Student: What chemical problem does this site on IMP4, a U3 small nucleolar ribonucleoprotein component, pose for a nanobody?

Tutor: It mixes greasy side chains, charged groups and strand backbone that can take hydrogen bonds, so a binder has to match both shape and polarity. Every structure here is computed, and each effect comes from a model's assessment of the interface rather than a measurement.

Student: The target sequence is: MMEGQKVSGSLEPNLWTTVPNLEPSKCFLGNLSVSRKVCNYDIGLAGVTSHIDDEYRWAGVEDPRIMVTTSRDPSSRLKMFAKEVKLVFPGAQRMNRGRHEVGALVRACKANGVTDLLVVHEHRGVPDGLIVSHLPFGPTAYFTLCNVVMRHDIPDIGTMSEANPHLIFHNFTSRLGQRVTSILKYLFPVPKDDSKRVITFANQDDYISFRHHVYKKTDHRNVELSEVGPRFEMKLYMIKLGTLEQENTADVEWRWHPYTHTAKKRKFLSVE

The starting nanobody, numbered sequentially rather than by an antibody scheme, is: EVQLVESGGGLVQAGGSLRLSCVASGIIFRRSAMAWYRQPPGNERDWVATIVGDLTLYADSVKGRFTVSRDNAKNTLYLQMNSLEPEDTATYYCWDQFSIIWGQGTLVTVSS

Each variant is compared with its parent, the best design so far. Is F98R, in CDR3, going to bind worse?

Tutor: No, about equally, by prediction. F98 rests against the target's K185 and hydrogen-bonds to it through its backbone. Arginine only grazes K185 and Q178 in a shifted pose, so the ring seems dispensable. The parent stays.

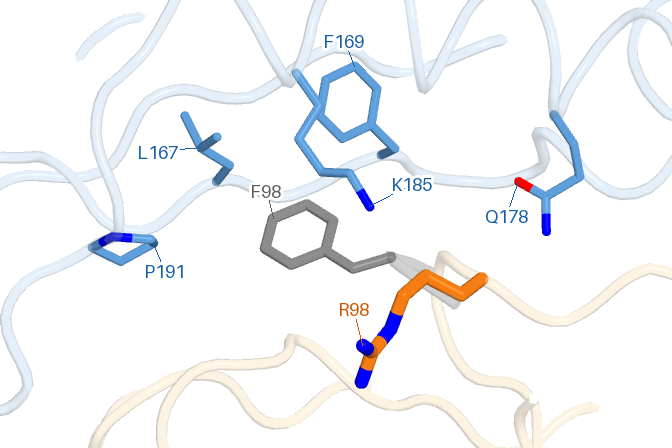
F98R near target Q178 and K185, with the old side chain gray, the new one orange and target residues blue. Each close-up shows one of several predicted models, with close polar atoms joined by dashes; only those that persist from model to model count as bonds in the text.

Student: Would D54N/L57R, in CDR2, leave binding unaffected?

Tutor: No, predicted binding drops sharply, and the model cannot place the binder reliably. D54 forms a salt bridge with target K196 and a hydrogen bond with Y215, while L57 lies against target L11. Removing the acid or charging a greasy contact could each be responsible.

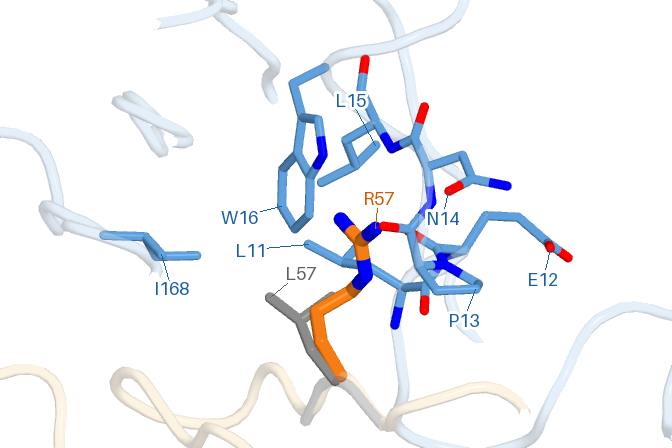
L57R laid onto the parent's pose, near target L11, L15 and W16.

Student: What is the net effect of L55W/F98Y?

Tutor: A predicted loss. In CDR2, L55 nestles among target L11, V198, Y215 and V223. Tryptophan reaches just V198 and L225, and Y98 only skims K185. The pose moves and D54 loses its salt bridge. Bulk at 55 is a plausible cause, though the changes are not separated.

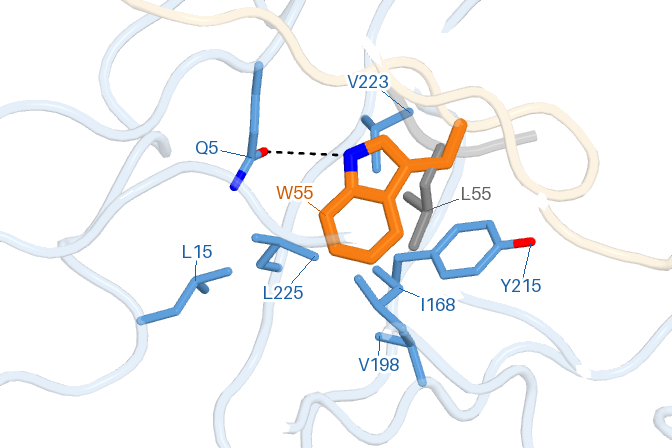
L55W among target V198, Y215, V223 and L225.

Student: How should Q97W rank against the parent?

Tutor: Far below it in the predictions. Q97, in CDR3, hydrogen-bonds to the backbone of target L167 and F169. Tryptophan instead leans on the helix at T181 and K185. A small amide can both donate and accept hydrogen bonds along a strand, which a bulky indole probably cannot replace.

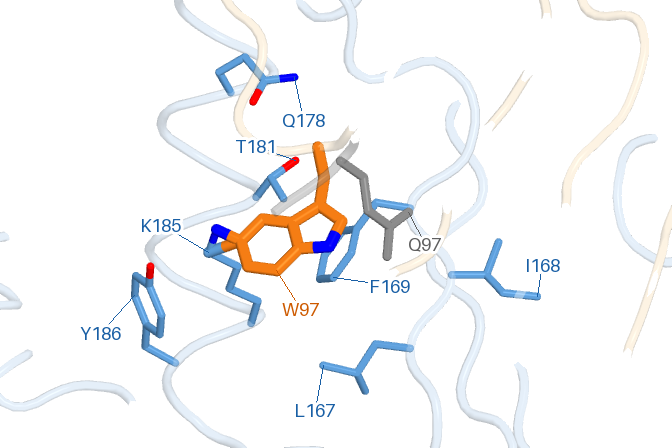
Q97W with target L167, F169, T181 and K185.

Student: Does Q97A/I100G gain or lose affinity?

Tutor: It is predicted to lose a great deal, and no dependable pose emerges. Alanine lacks the amide that reads the strand, and glycine removes the side chain that meets target Q178. Either loss may matter.

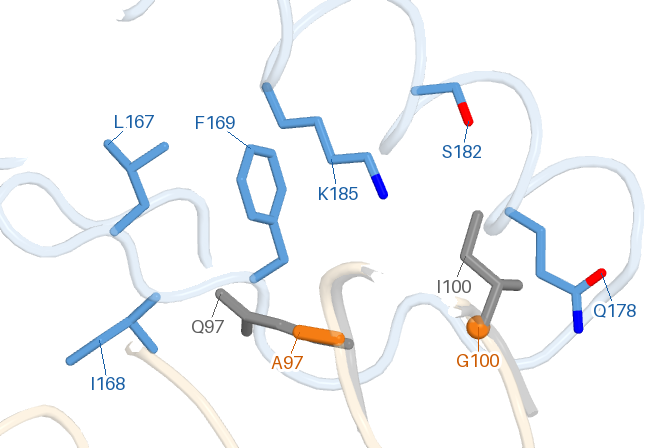
Q97A/I100G laid onto the parent's pose, near target L167, F169 and Q178.

Student: Is L55F a neutral change?

Tutor: No, it is predicted to be detrimental. The ring keeps target L11, Y215 and V223 and adds I168 and L225, but leaves V198 as the pose shifts. I infer that fit matters more here than extra greasy surface.

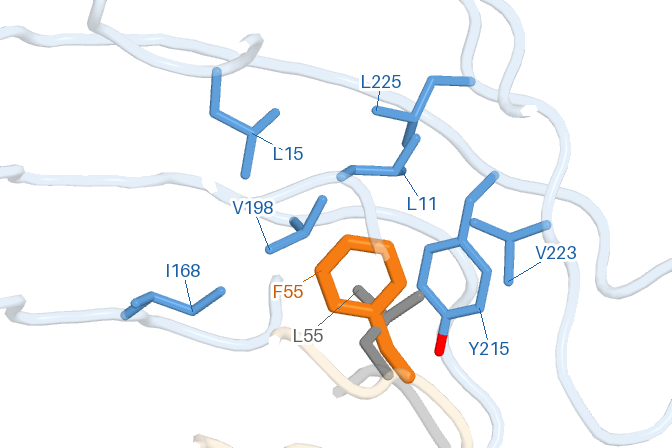
L55F among target L11, I168, Y215, V223 and L225.

Student: Will R31H, in CDR1, bind worse?

Tutor: No, the prediction is about equal. The salt bridge to target D193 gives way to a contact with V190, and in the altered pose the binder's W47 and L57 reach target W16. These gains may offset the lost charge pair. The parent is kept.

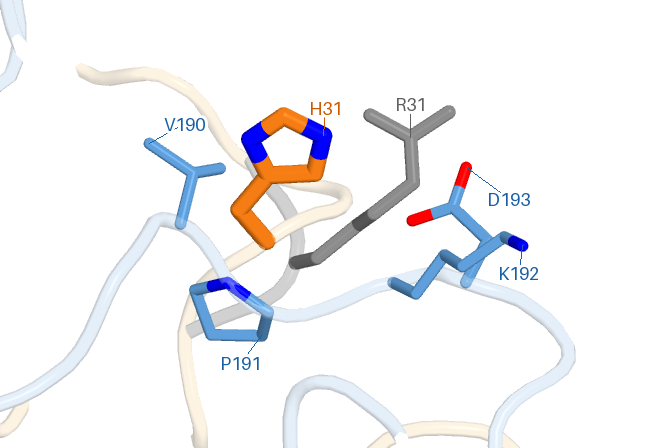
R31H near target V190 and D193.

Student: Is it true that R31L/Q97F leaves binding unaffected?

Tutor: No, computed binding falls steeply, with no trustworthy pose. Leucine cannot pair with target D193, and phenylalanine's ring cannot hydrogen-bond to the strand. The results with R31H and Q97W make position 97 the likelier cause, but that is an inference.

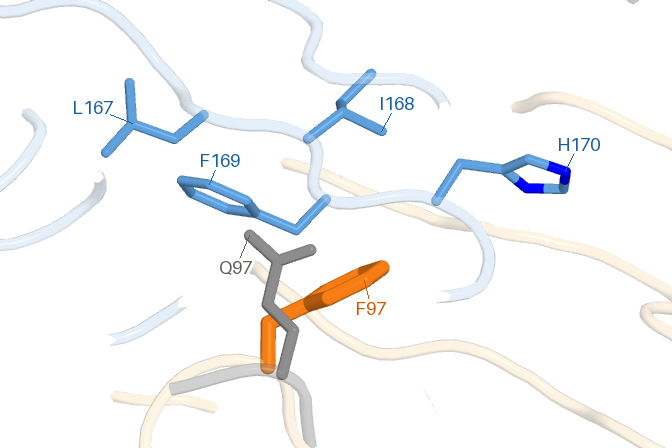
Q97F laid onto the parent's pose, beside target L167, I168, F169 and H170.

Student: What does L55I do to binding overall?

Tutor: It gives a predicted net loss. Isoleucine keeps target V198 and Y215 but misses L11 and V223. The binder shifts, breaking its R30 salt bridge to D193 and its D54 hydrogen bond to Y215. Isoleucine is leucine's size, so branching nearer the backbone appears to spoil the fit.

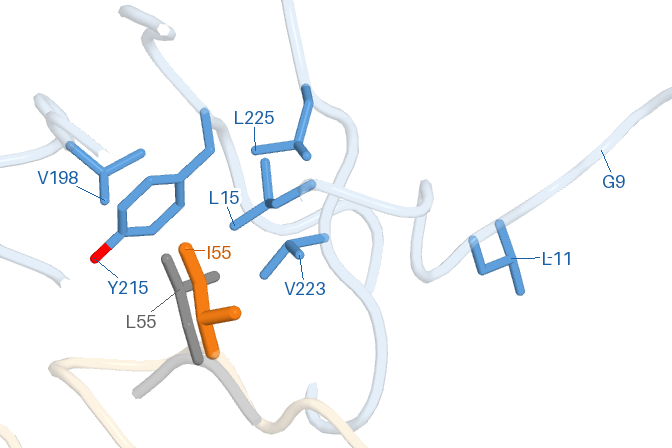
L55I among target L11, V198, Y215 and V223.

Student: Where does T56F rank?

Tutor: Below the parent, as modelled. T56, in CDR2, only brushes target L11. Phenylalanine meets N21 and E23 in a displaced pose, and those polar residues probably offer a greasy ring little.

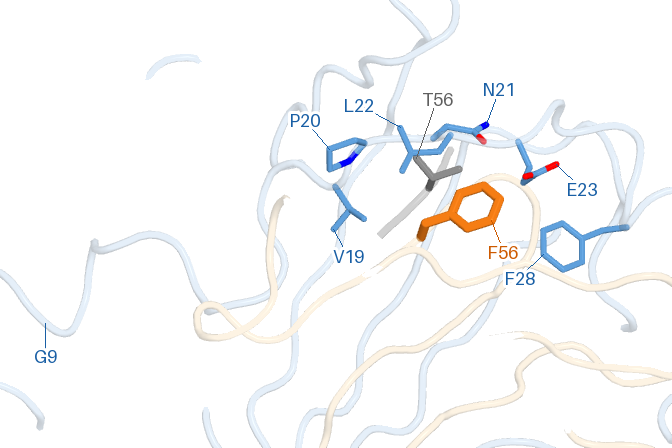
T56F near target N21 and E23.

Student: Tell me whether F98Q/I100K gains or loses affinity.

Tutor: It loses heavily in the predictions. Q98 finds no lasting partner, while K100 still meets target Q178. The pose moves, costing the R30 salt bridge and D54's packing against target Y215. A lysine near target K185 might be repelled, but neither change is isolated.

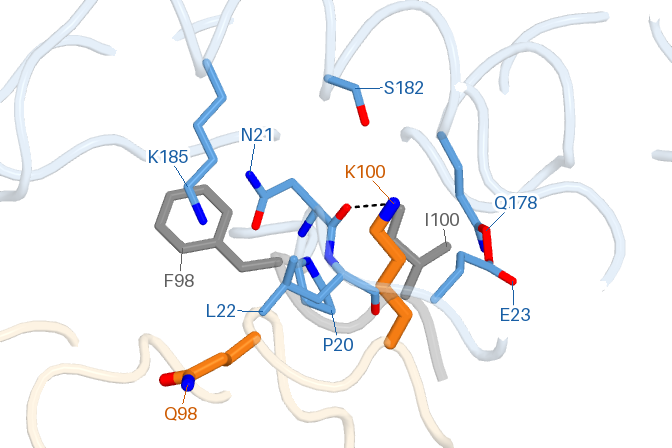
F98Q/I100K with target Q178, S182 and K185.

Student: Is F98R/S99H neutral?

Tutor: No, it is predicted to be beneficial, and it becomes the parent. R98 keeps the backbone hydrogen bond to target K185, H99 grazes that lysine as serine did, and the binder's W95 loses its packing with target Q178. Since F98R alone is level, histidine seems to make the difference, at least beside arginine. The contacts do not explain why.

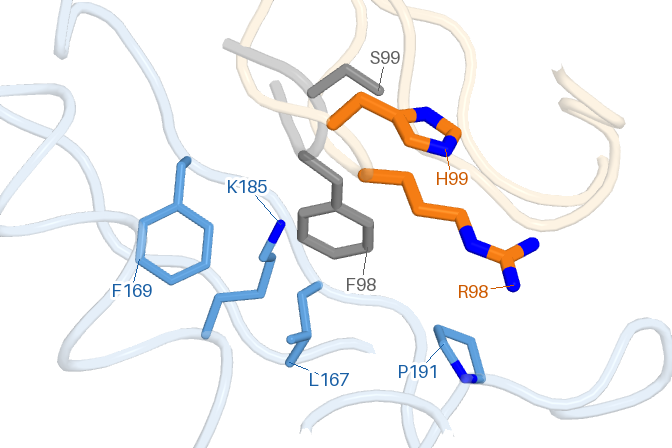
F98R/S99H near target L167, F169, K185 and P191.

Student: On that parent, is D54Y/L55P going to bind worse?

Tutor: Yes, much worse by prediction, and the model settles on no clear pose. Tyrosine cannot form the salt bridge to target K196, while proline gives up leucine's reach and constrains the loop. Their shares of the loss are unknown.

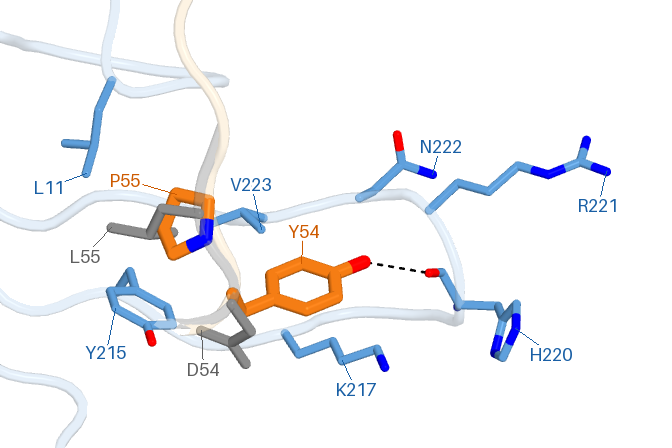
D54Y/L55P laid onto the parent's pose, near target L11, Y215, K217 and V223.

Student: Would L55Q leave binding as it is?

Tutor: No, predicted binding collapses, leaving no credible pose. Glutamine offers an amide where leucine meets target L11, V198, Y215 and V223. Shedding water to enter such greasy surroundings is probably too costly.

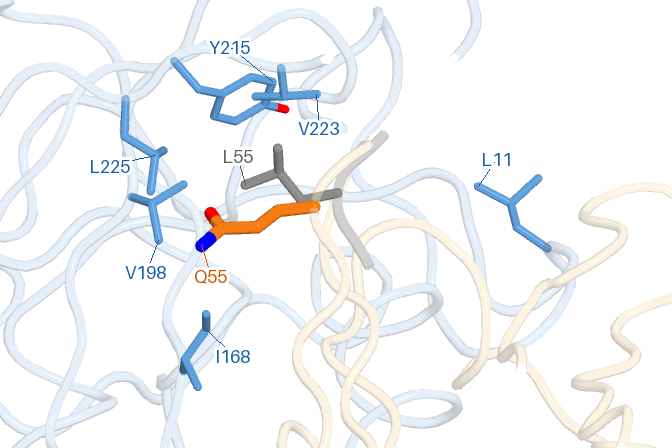
L55Q laid onto the parent's pose, among target L11, V198, Y215 and V223.

Student: What is the net effect of T56K/Q97A?

Tutor: A large predicted loss, with a shifted pose. In this parent, T56 makes a backbone-to-backbone hydrogen bond with target L11, which K56 loses. A97 keeps a backbone bond to target K185 but gives up those to L167 and F169. That fits the other replacements of Q97, though lysine may contribute.

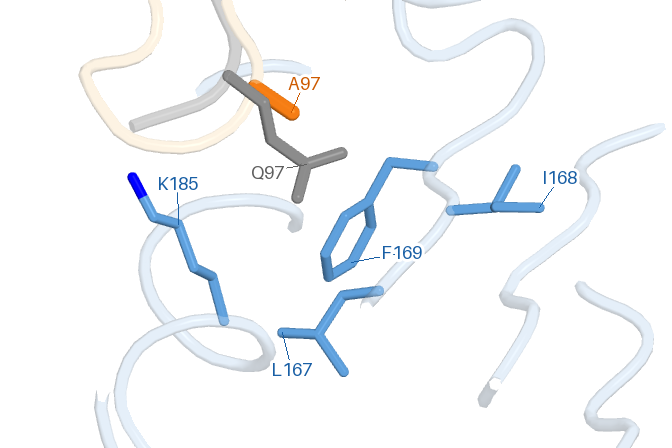
Q97A near target L167, I168, F169 and K185.

Student: How should S32Y, in CDR1, rank against the parent?

Tutor: Above it in the predictions, so it is carried forward. Serine has no consistent partner, whereas tyrosine lies against target V190 and P191, plausibly covering unused nonpolar surface. The binder's R31 also reaches V190, and W95 hydrogen-bonds to target Q178. Q97 gains packing with target L167 but loses its hydrogen bond to F169.

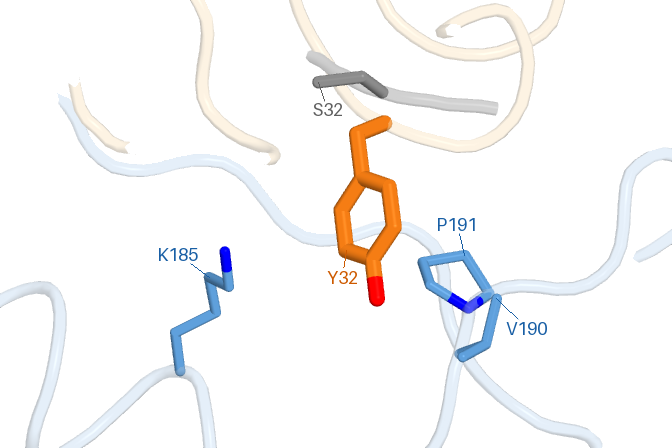
S32Y near target K185, V190 and P191.

Student: Which design is best overall?

Tutor: The one carrying S32Y/F98R/S99H, predicted to bind far better than the start, with a confidently modelled interface. Its sequence is: EVQLVESGGGLVQAGGSLRLSCVASGIIFRRYAMAWYRQPPGNERDWVATIVGDLTLYADSVKGRFTVSRDNAKNTLYLQMNSLEPEDTATYYCWDQRHIIWGQGTLVTVSS

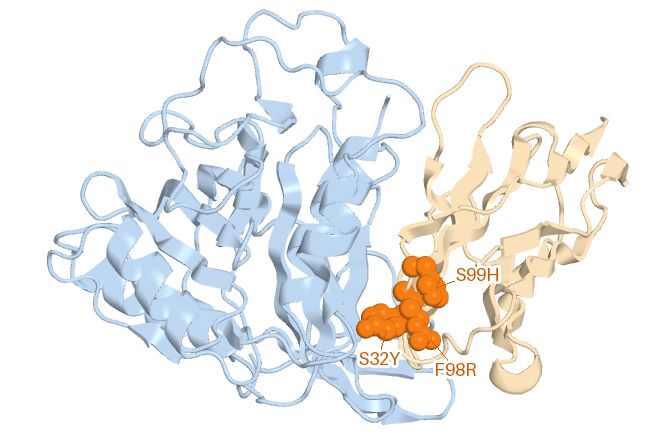
The final complex, with the target pale blue, the binder pale orange and the changed side chains as orange spheres.

Student: So what does this target want from a binder?

Tutor: The predictions favor leucine at 55, in the greasy patch around target L11, Y215 and V223, and glutamine at 97, bonding to the strand backbone at target L167. They also favor tyrosine at 32 against target V190 and P191, and histidine at 99 alongside arginine at 98.

An acid at 54 facing target K196, and aliphatic side chains at 57 and 100, look worth keeping, although they are changed only in pairs. The binder's R30 pairs with target D193, and framework Y37, W47 and W102 add contacts that no variant tests. Positions 31 and 98 show some tolerance. The predictions disfavor aromatic, beta-branched or polar replacements at 55, phenylalanine at 56, and giving up the amide at 97.